The binder covers a helical surface of GpW, a protein from Betaproteobacteria. Along one stretch, small alanines lie among glutamines, arginines, a tyrosine and an isoleucine, and a second stretch adds a patch with both positive and negative charges.

The target sequence: MSAACTANQLQQARARLQAYLAAEVRILESQEYVIGNGGTARRNRRADLESVQAGIKEVRAEIQRLESLAEPRVAYIRPY

The starting binder, a nanobody of 112 residues: EVQLVESGGGLVQAGGSLRLSCVASGISIMDDLTAWYRQPPGNERDWVATILRDLTTYADSVKGRFTVSRDNAKNTLYLQMNSLEPEDTATYYCWDNRNSIWGQGTLVTVSS

Here is the predicted structure of the unmutated complex.
Amino acid sequence: MSAACTANQLQQARARLQAYLAAEVRILESQEYVIGNGGTARRNRRADLESVQAGIKEVRAEIQRLESLAEPRVAYIRPY
Amino acid sequence: EVQLVESGGGLVQAGGSLRLSCVASGISIMDDLTAWYRQPPGNERDWVATILRDLTTYADSVKGRFTVSRDNAKNTLYLQMNSLEPEDTATYYCWDNRNSIWGQGTLVTVSS
């Protein structure tokens, strides 16, 4: 995989992370949490938050993997 | 055959409006976290807007001009773009989180 291809994939993953973080903020700020009395609305927001947080975890792992591939040949070497 | 197909791009004058569609086939995007991204020529892919259930979120650069929506009966994601500017010129992509797939993109060119 070329350095240019890895850089492109890394940029795309970072754009996806930006979207997930914005969605997470929007869910946490949801007005339905405070005013809505329906259990369905609260359950939906919890499910939405869990889905977004799973996406954040997945894309952060992808970014970490791609950053490892983008390192110069002087890579971090862990003897353990 | 699972895919997302964007359409509705084209050439439009500054100040104009355009509506993009993203049709999902082979999968359902109902209640999925779905989003629009754009990649200006020679630049990085940027996030534009996200919809999840009834929540919508926008990048600051498009707030007030763009509106994302979804028609679950048609399995289609929309992006309404108003007050278009030359800096909105880009290839627009849709993304579905649950299935982890991109569309092929649709080109929008805004001329001054």

Residues are numbered sequentially along each chain, not by an antibody scheme. All the structures and binding effects here are computed, and none is measured. Each step makes substitutions in the current lead, the best design so far, which at first is the starting binder.

## Step 1: Position 53

The binder's R53, in CDR2, forms a salt bridge with target D48 and lies against target N44, close to the like charge of target R45. Does R53N raise predicted binding?

Result: It doesn't; it lowers it sharply. The model cannot place the variant with confidence. Asparagine is short and neutral, so the likely cost is the salt bridge.

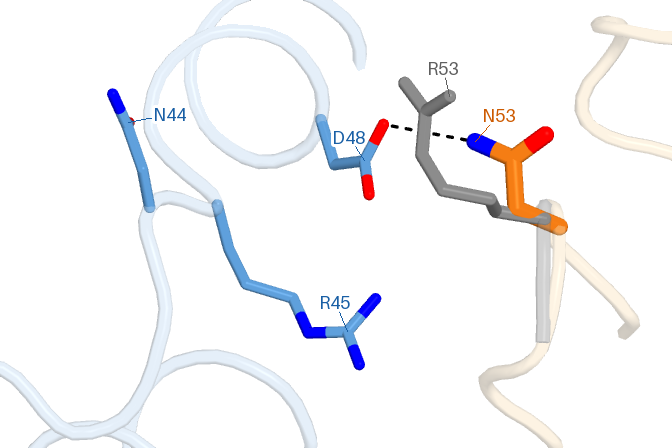
R53N near target N44, R45 and D48, with the old side chain gray, the new one orange and target residues blue. Each close-up shows one of several predicted models, with close polar atoms joined by dashes; the description keeps to bonds found in a majority of the models.

## Step 2: Positions 52, 53 and 55

In CDR2, L52 touches target D48, R53 pairs with that same aspartate, and L55 rests on target R26, I27 and R45. What is the verdict on L52F/R53G/L55S?

Result: Strongly detrimental, by prediction. No dependable pose emerges. The salt bridge and both leucines go together, so the blame cannot be divided.

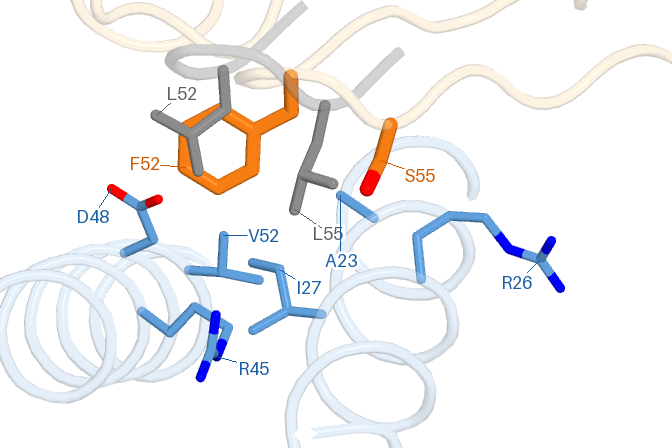
L52F and L55S near target R26, I27, R45 and D48.

## Step 3: Positions 53, 97 and 100

While R53 pairs with target D48, N97 in CDR3 hydrogen-bonds to target Y20, and S100 has no steady partner. What happens to binding with R53H/N97T/S100Y?

Result: Predicted binding deteriorates greatly, and the pose is uncertain. Histidine, short and mostly neutral, is probably a poor stand-in for arginine, though the other substitutions may contribute.

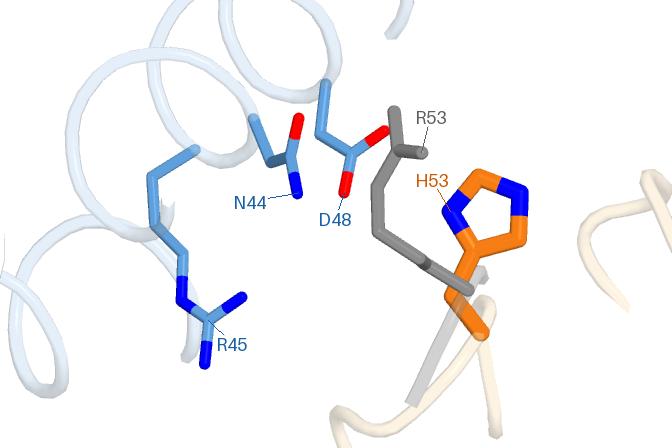
R53H beside target N44, R45 and D48.

## Step 4: Positions 53, 54 and 57

The binder's R53 and D54 form salt bridges with target D48 and R45 respectively, and T57 sits on target A22. How would you describe the impact of R53Y/D54N/T57I?

Result: Very negative, in the model, with no trustworthy pose. Removing both charges is a plausible cause, but T57I cannot be cleared.

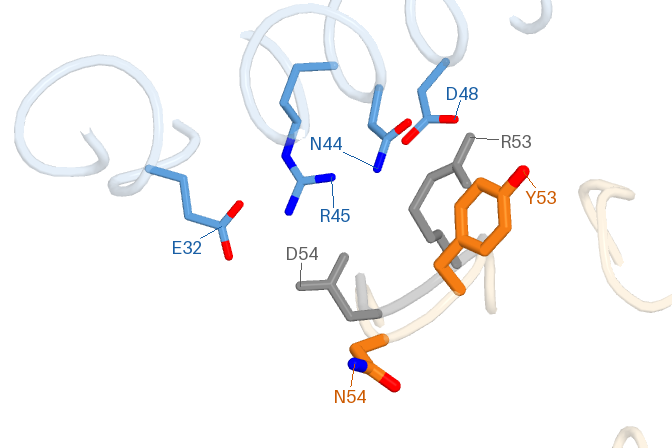
R53Y and D54N, laid onto the lead's pose, near target E32, N44, R45 and D48.

## Step 5: Position 55

The binder's L55 lies against target I27 and the arginines R26 and R45. Does L55V raise predicted binding?

Result: It doesn't; binding is expected to fall steeply, and the variant finds no reliable placement. Valine is still hydrophobic but one carbon shorter, which suggests that this position needs reach.

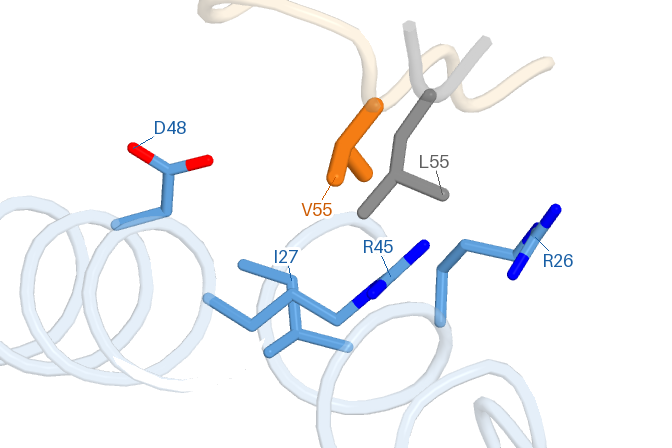
L55V among target R26, I27, R45 and D48.

## Step 6: Position 52

The binder's L52 packs against target D48. What is the verdict on L52K?

Result: Highly detrimental, as computed, leaving no convincing pose. A lysine near an aspartate looks attractive, but R53 already pairs with D48, and a second positive charge may be costly to bury here.

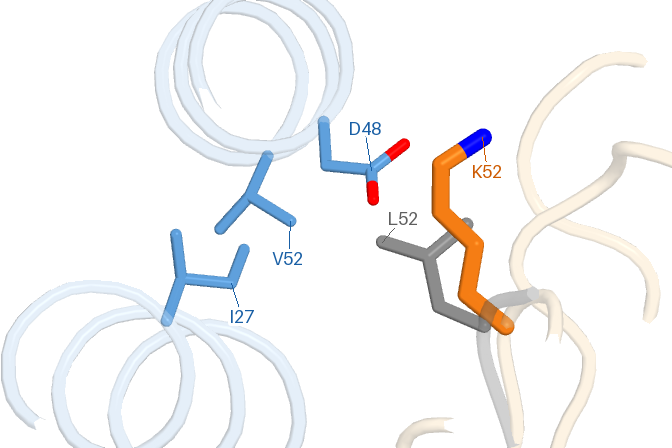
L52K, laid onto the lead's pose, near target I27, D48 and V52.

## Step 7: Position 97

The binder's N97 both packs against target Y20 and hydrogen-bonds to it. What happens to binding with N97L?

Result: Modelled binding deteriorates badly, and the pose becomes unreliable. Leucine has no polar group and is somewhat bulkier, so this spot may prefer a compact, polar side chain.

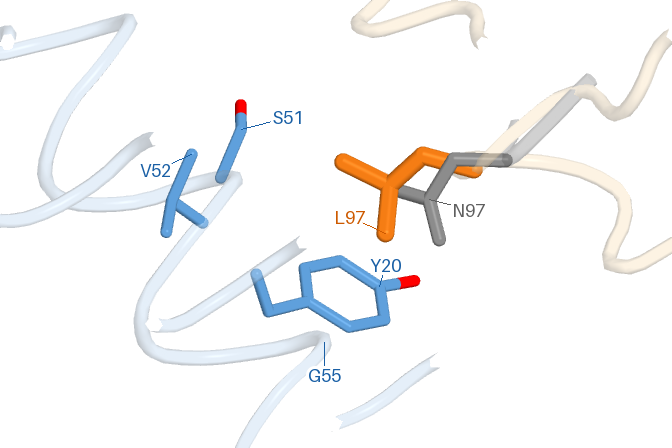
N97L with target Y20, S51, V52 and G55.

## Step 8: Position 57

The binder's T57, in CDR2, rests on target A22. How would you describe the impact of T57S?

Result: Positive, by prediction, and this becomes the current lead. S57 hydrogen-bonds to the backbone of target A22. Elsewhere, binder L33 gains target A23, L52 gains target I27, and Y37 hydrogen-bonds to the backbone of target A15. Shedding a methyl group may let the binder settle closer to the helix.

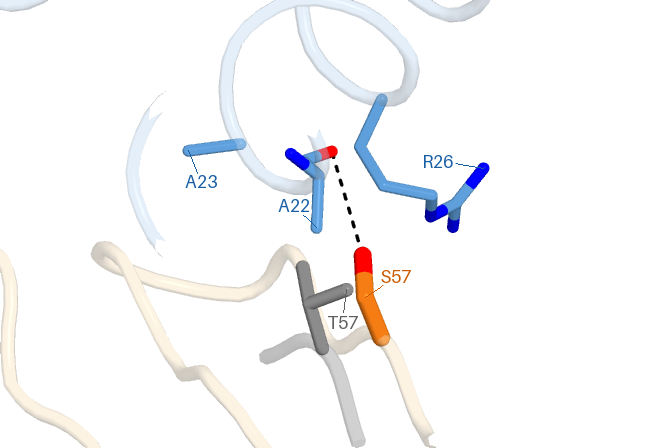
T57S beside target A22, A23 and R26.

## Step 9: Position 100

The binder's S100, in CDR3, has no lasting contact with the target. Does S100N raise predicted binding?

Result: It does, and S100N joins T57S in the current lead. N100 packs against target R16, probably because the longer side chain spans the gap. Binder N97 loses its hydrogen bond to target Y20, so that bond appears dispensable.

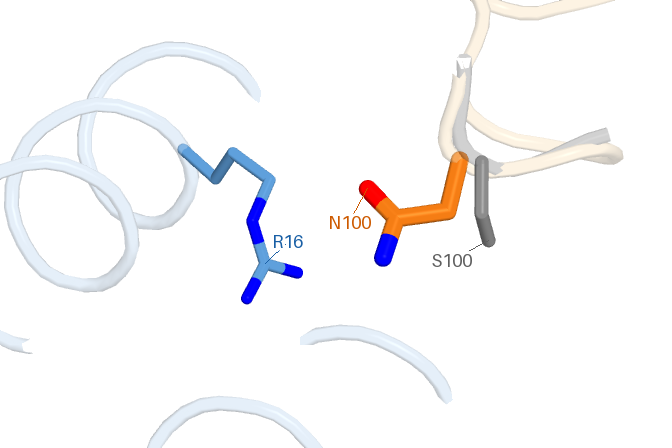
S100N beside target R16.

## Step 10: Positions 53, 97 and 100

The binder's R53, N97 and N100 engage target D48, Y20 and R16 respectively. What is the verdict on R53A/N97M/N100D?

Result: Severely detrimental, in the model. The binder adopts a different pose: A53 grazes target R60, M97 lies on target L49, E50 and Q53, and D100 forms salt bridges with target R42 and R46. These new pairs evidently do not make up for the original interface.

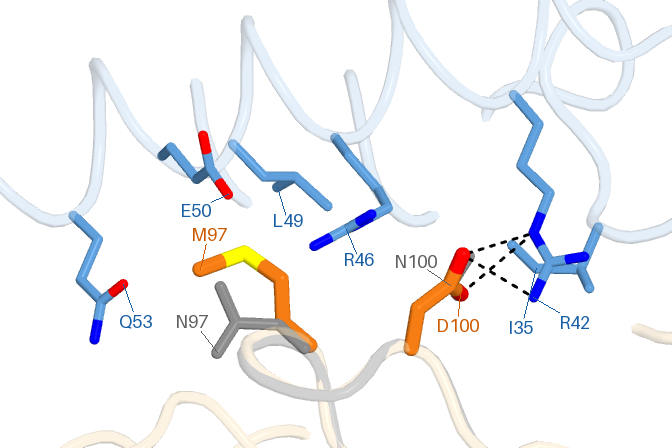
N97M and N100D near target R42, R46, L49, E50 and Q53, with the lead laid onto the variant's pose.

## Step 11: Positions 31, 32 and 97

The binder's D31 and D32, in CDR1, have no steady target partners, while N97 packs against target Y20. What happens to binding with D31N/D32N/N97S?

Result: Predicted binding improves, and all three substitutions enter the current lead. S97 stays on Y20, and N31 and N32 still make no steady contact. The contacts do not explain the gain, which could come from the smaller serine, the removal of two negative charges, or both.

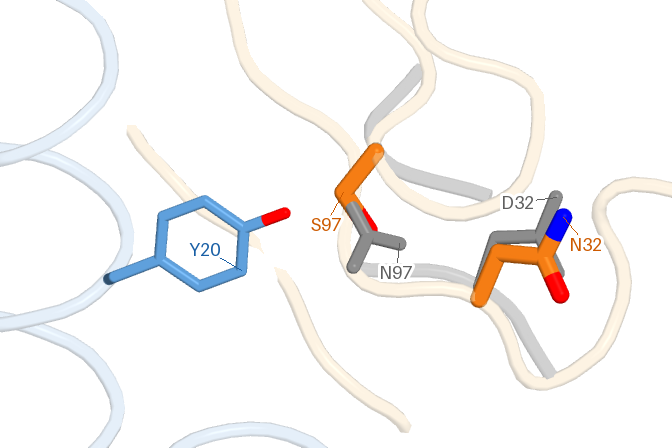
N97S and D32N, shown with target Y20.

## Step 12: Position 57

In the current lead, S57 only brushes target A22 and R26. How would you describe the impact of S57Y?

Result: Negative, as computed. Y57 packs on both residues, and N100 gains a hydrogen bond to target R16, but binder R53 now lies near the like charge of target R45. The ring may disturb the loop's fit, so more contact need not be better.

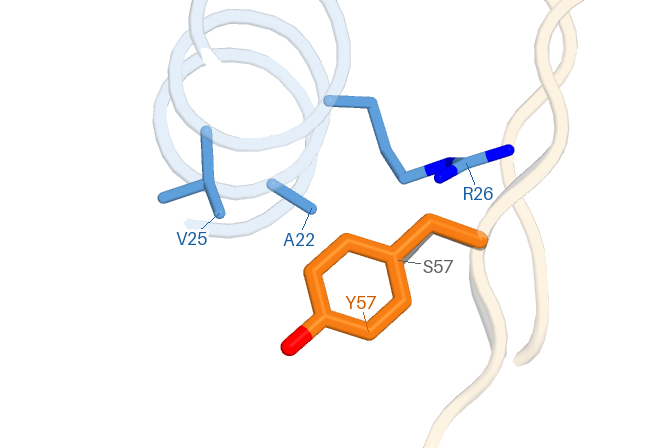
S57Y near target A22, V25 and R26.

## Step 13: Positions 53, 55 and 57

The binder's R53 pairs with target D48, L55 covers target R26, I27 and R45, and S57 skims target A22 and R26. Does R53S/L55E/S57W raise predicted binding?

Result: It doesn't; it lowers it greatly. W57 lies across target A22, A23 and R26, but S53 hardly reaches D48 and E55 hardly reaches R26. Binder L33 also loses target Y20 and A23, and L52 loses target I27, suggesting that the fit loosens beyond the altered positions.

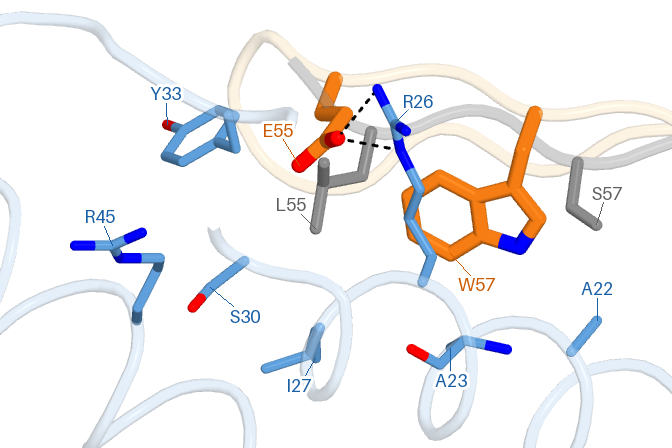
L55E and S57W near target A22, A23, R26, I27 and R45.

## Step 14: Positions 33, 54 and 57

The binder's L33, in CDR1, rests on target Y20 and A23, D54 pairs with target R45, and S57 is barely engaged. What is the verdict on L33I/D54Y/S57K?

Result: Detrimental, by prediction. I33 adds target V52, Y54 meets target E32, and K57 packs on target A22 and R26. Target R45, however, loses both its salt bridge and its contact with L55, which shifts toward target Y33. That may be the cost, though no single substitution can be blamed.

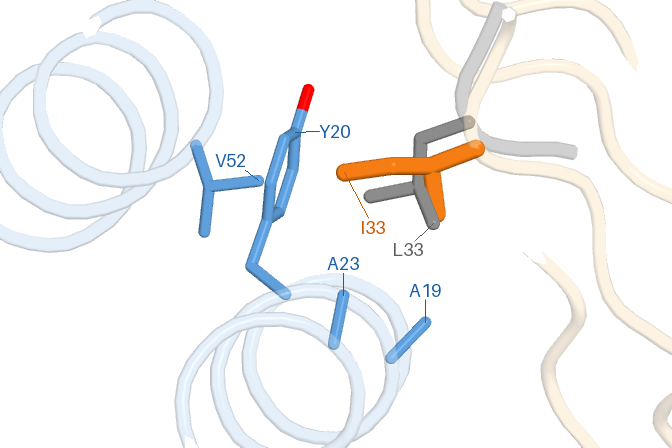
L33I among target A19, Y20, A23 and V52.

## Step 15: Positions 33, 35 and 95

The binder's L33 touches target Y20 and A23, A35 grazes target A19, and W95 spreads over target R16, A19 and Y20. What happens to binding with L33S/A35F/W95L?

Result: Computed binding deteriorates drastically, with no credible pose. Two hydrophobic side chains around Y20 shrink while a ring arrives where space may be tight, and any of these could be responsible.

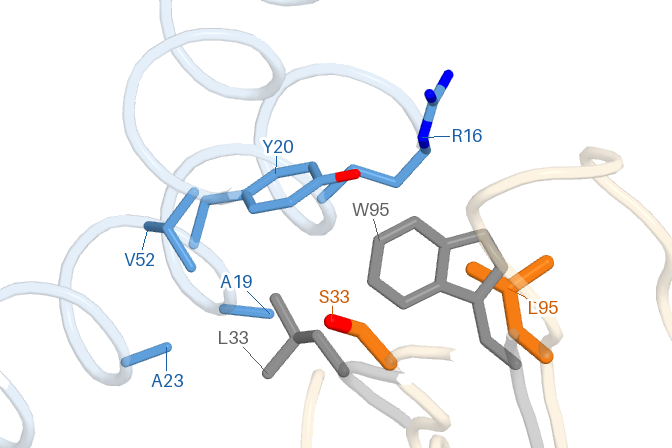
W95L and L33S near target R16, A19, Y20 and A23.

## Step 16: Position 55

The binder's L55 sits against target R26, I27 and R45. How would you describe the impact of L55R?

Result: Negligible, in the model, so the lead keeps leucine. R55 still packs on R26 and I27 and hydrogen-bonds to target S30, and S57 regains its bond to the backbone of target A22. But the new charge lies near target R45, binder D54 loses its salt bridge, and L52 leaves I27. Arginine seems to have the reach valine lacked, with gains and losses cancelling.

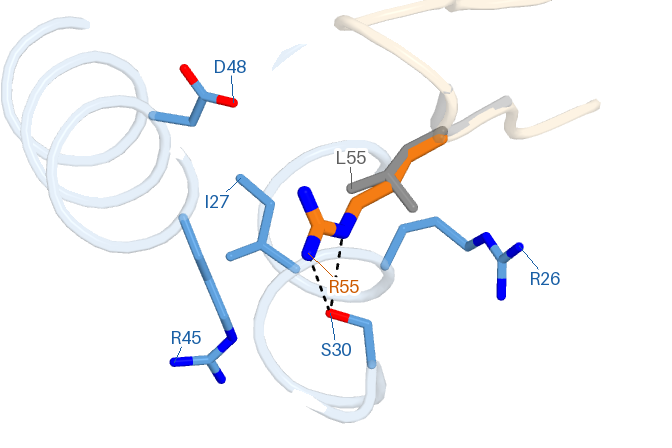
L55R among target R26, I27, S30 and R45.

## Step 17: Positions 53, 55 and 57

The binder's R53 holds target D48, L55 lies on target R26, I27 and R45, and S57 lightly touches target A22 and R26. Does R53S/L55Y/S57F raise predicted binding?

Result: It doesn't; the predicted drop is large. S53 hydrogen-bonds to D48, Y55 packs on target I27 and Y33, and F57 covers target A22, A23 and R26. Both CDR2 salt bridges disappear, and binder W95 loses target A19. The hydrogen bond and added rings apparently cannot compensate.

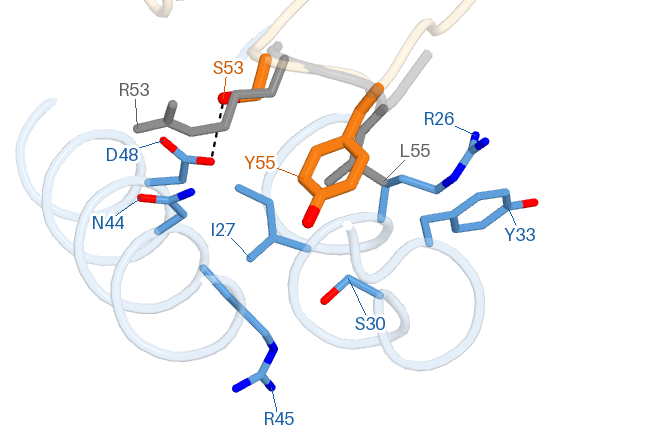
L55Y and R53S near target I27, Y33, R45 and D48.

## Step 18: Position 52

In the current lead, L52 touches target I27 and D48. What is the verdict on L52V?

Result: Neutral, as computed, and the lead is unchanged. V52 keeps both contacts, although R53 packs less against D48 and N100 leaves target R16. Set beside the lysine result, this suggests that hydrophobic character matters more here than exact length.

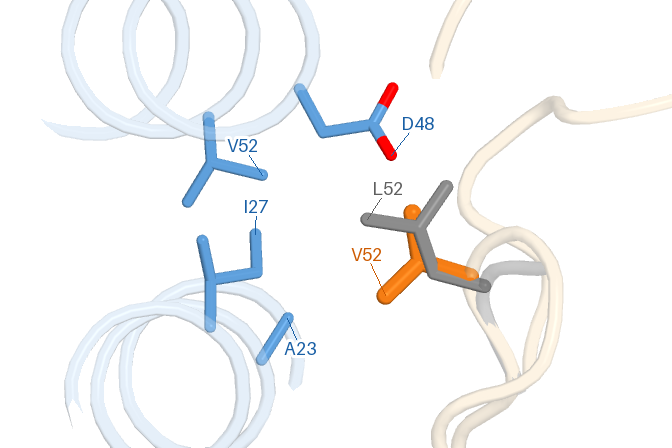
L52V among target A23, I27, D48 and V52.

## Step 19: Position 33

The binder's L33 packs against target Y20 and A23. What happens to binding with L33I alone?

Result: Predicted binding deteriorates. I33 keeps both contacts and adds target V52, while binder R53 comes near the like charge of target R45. The contacts offer no clear explanation, though branching next to the backbone may fit less well.

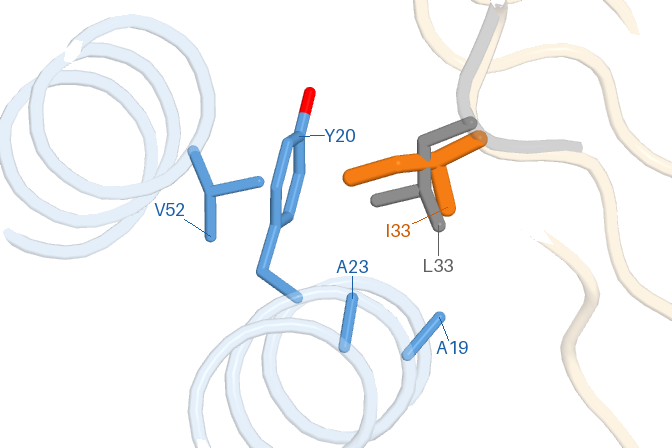
L33I beside target A19, Y20, A23 and V52.

## What this target wants

The best design is the lead from step 11, carrying D31N/D32N/T57S/N97S/S100N. It has a confidently modelled interface and is predicted to bind far better than the starting binder.

Its sequence: EVQLVESGGGLVQAGGSLRLSCVASGISIMNNLTAWYRQPPGNERDWVATILRDLTSYADSVKGRFTVSRDNAKNTLYLQMNSLEPEDTATYYCWDSRNNIWGQGTLVTVSS

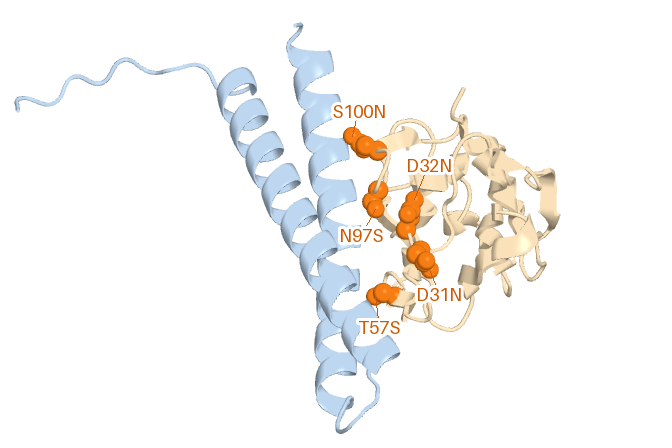
The whole final complex, with the target pale blue, the binder pale orange and side chains that differ from the start as orange spheres.

The predictions favor a CDR2 that matches the target's charges, with R53 opposite target D48 and D54 opposite target R45. Every variant lacking R53 fares far worse, while D54 is never changed alone. Position 55 seems to need reach toward target R26 and I27, from leucine or arginine, and position 52 a modest hydrophobic side chain, leucine or valine. At 57, serine does best.

Around target R16, A19, Y20 and A23, the predictions favor keeping the binder's L33 and W95, with a small polar residue at 97 and asparagine at 100. Neutral residues at 31 and 32 belong to the best design, though their own contribution is unknown. The framework completes the interface through binder Y37, E44, R45, W47 and W102, which lie along the target from Q11 to A22 and are untested.

The predictions argue against removing the arginine at 53 and against lysine at 52, valine at 55, leucine at 97, isoleucine at 33 and bulk at 57. On this surface, small adjustments that preserve the charge pairs fare better than large side chains that merely touch more of the target.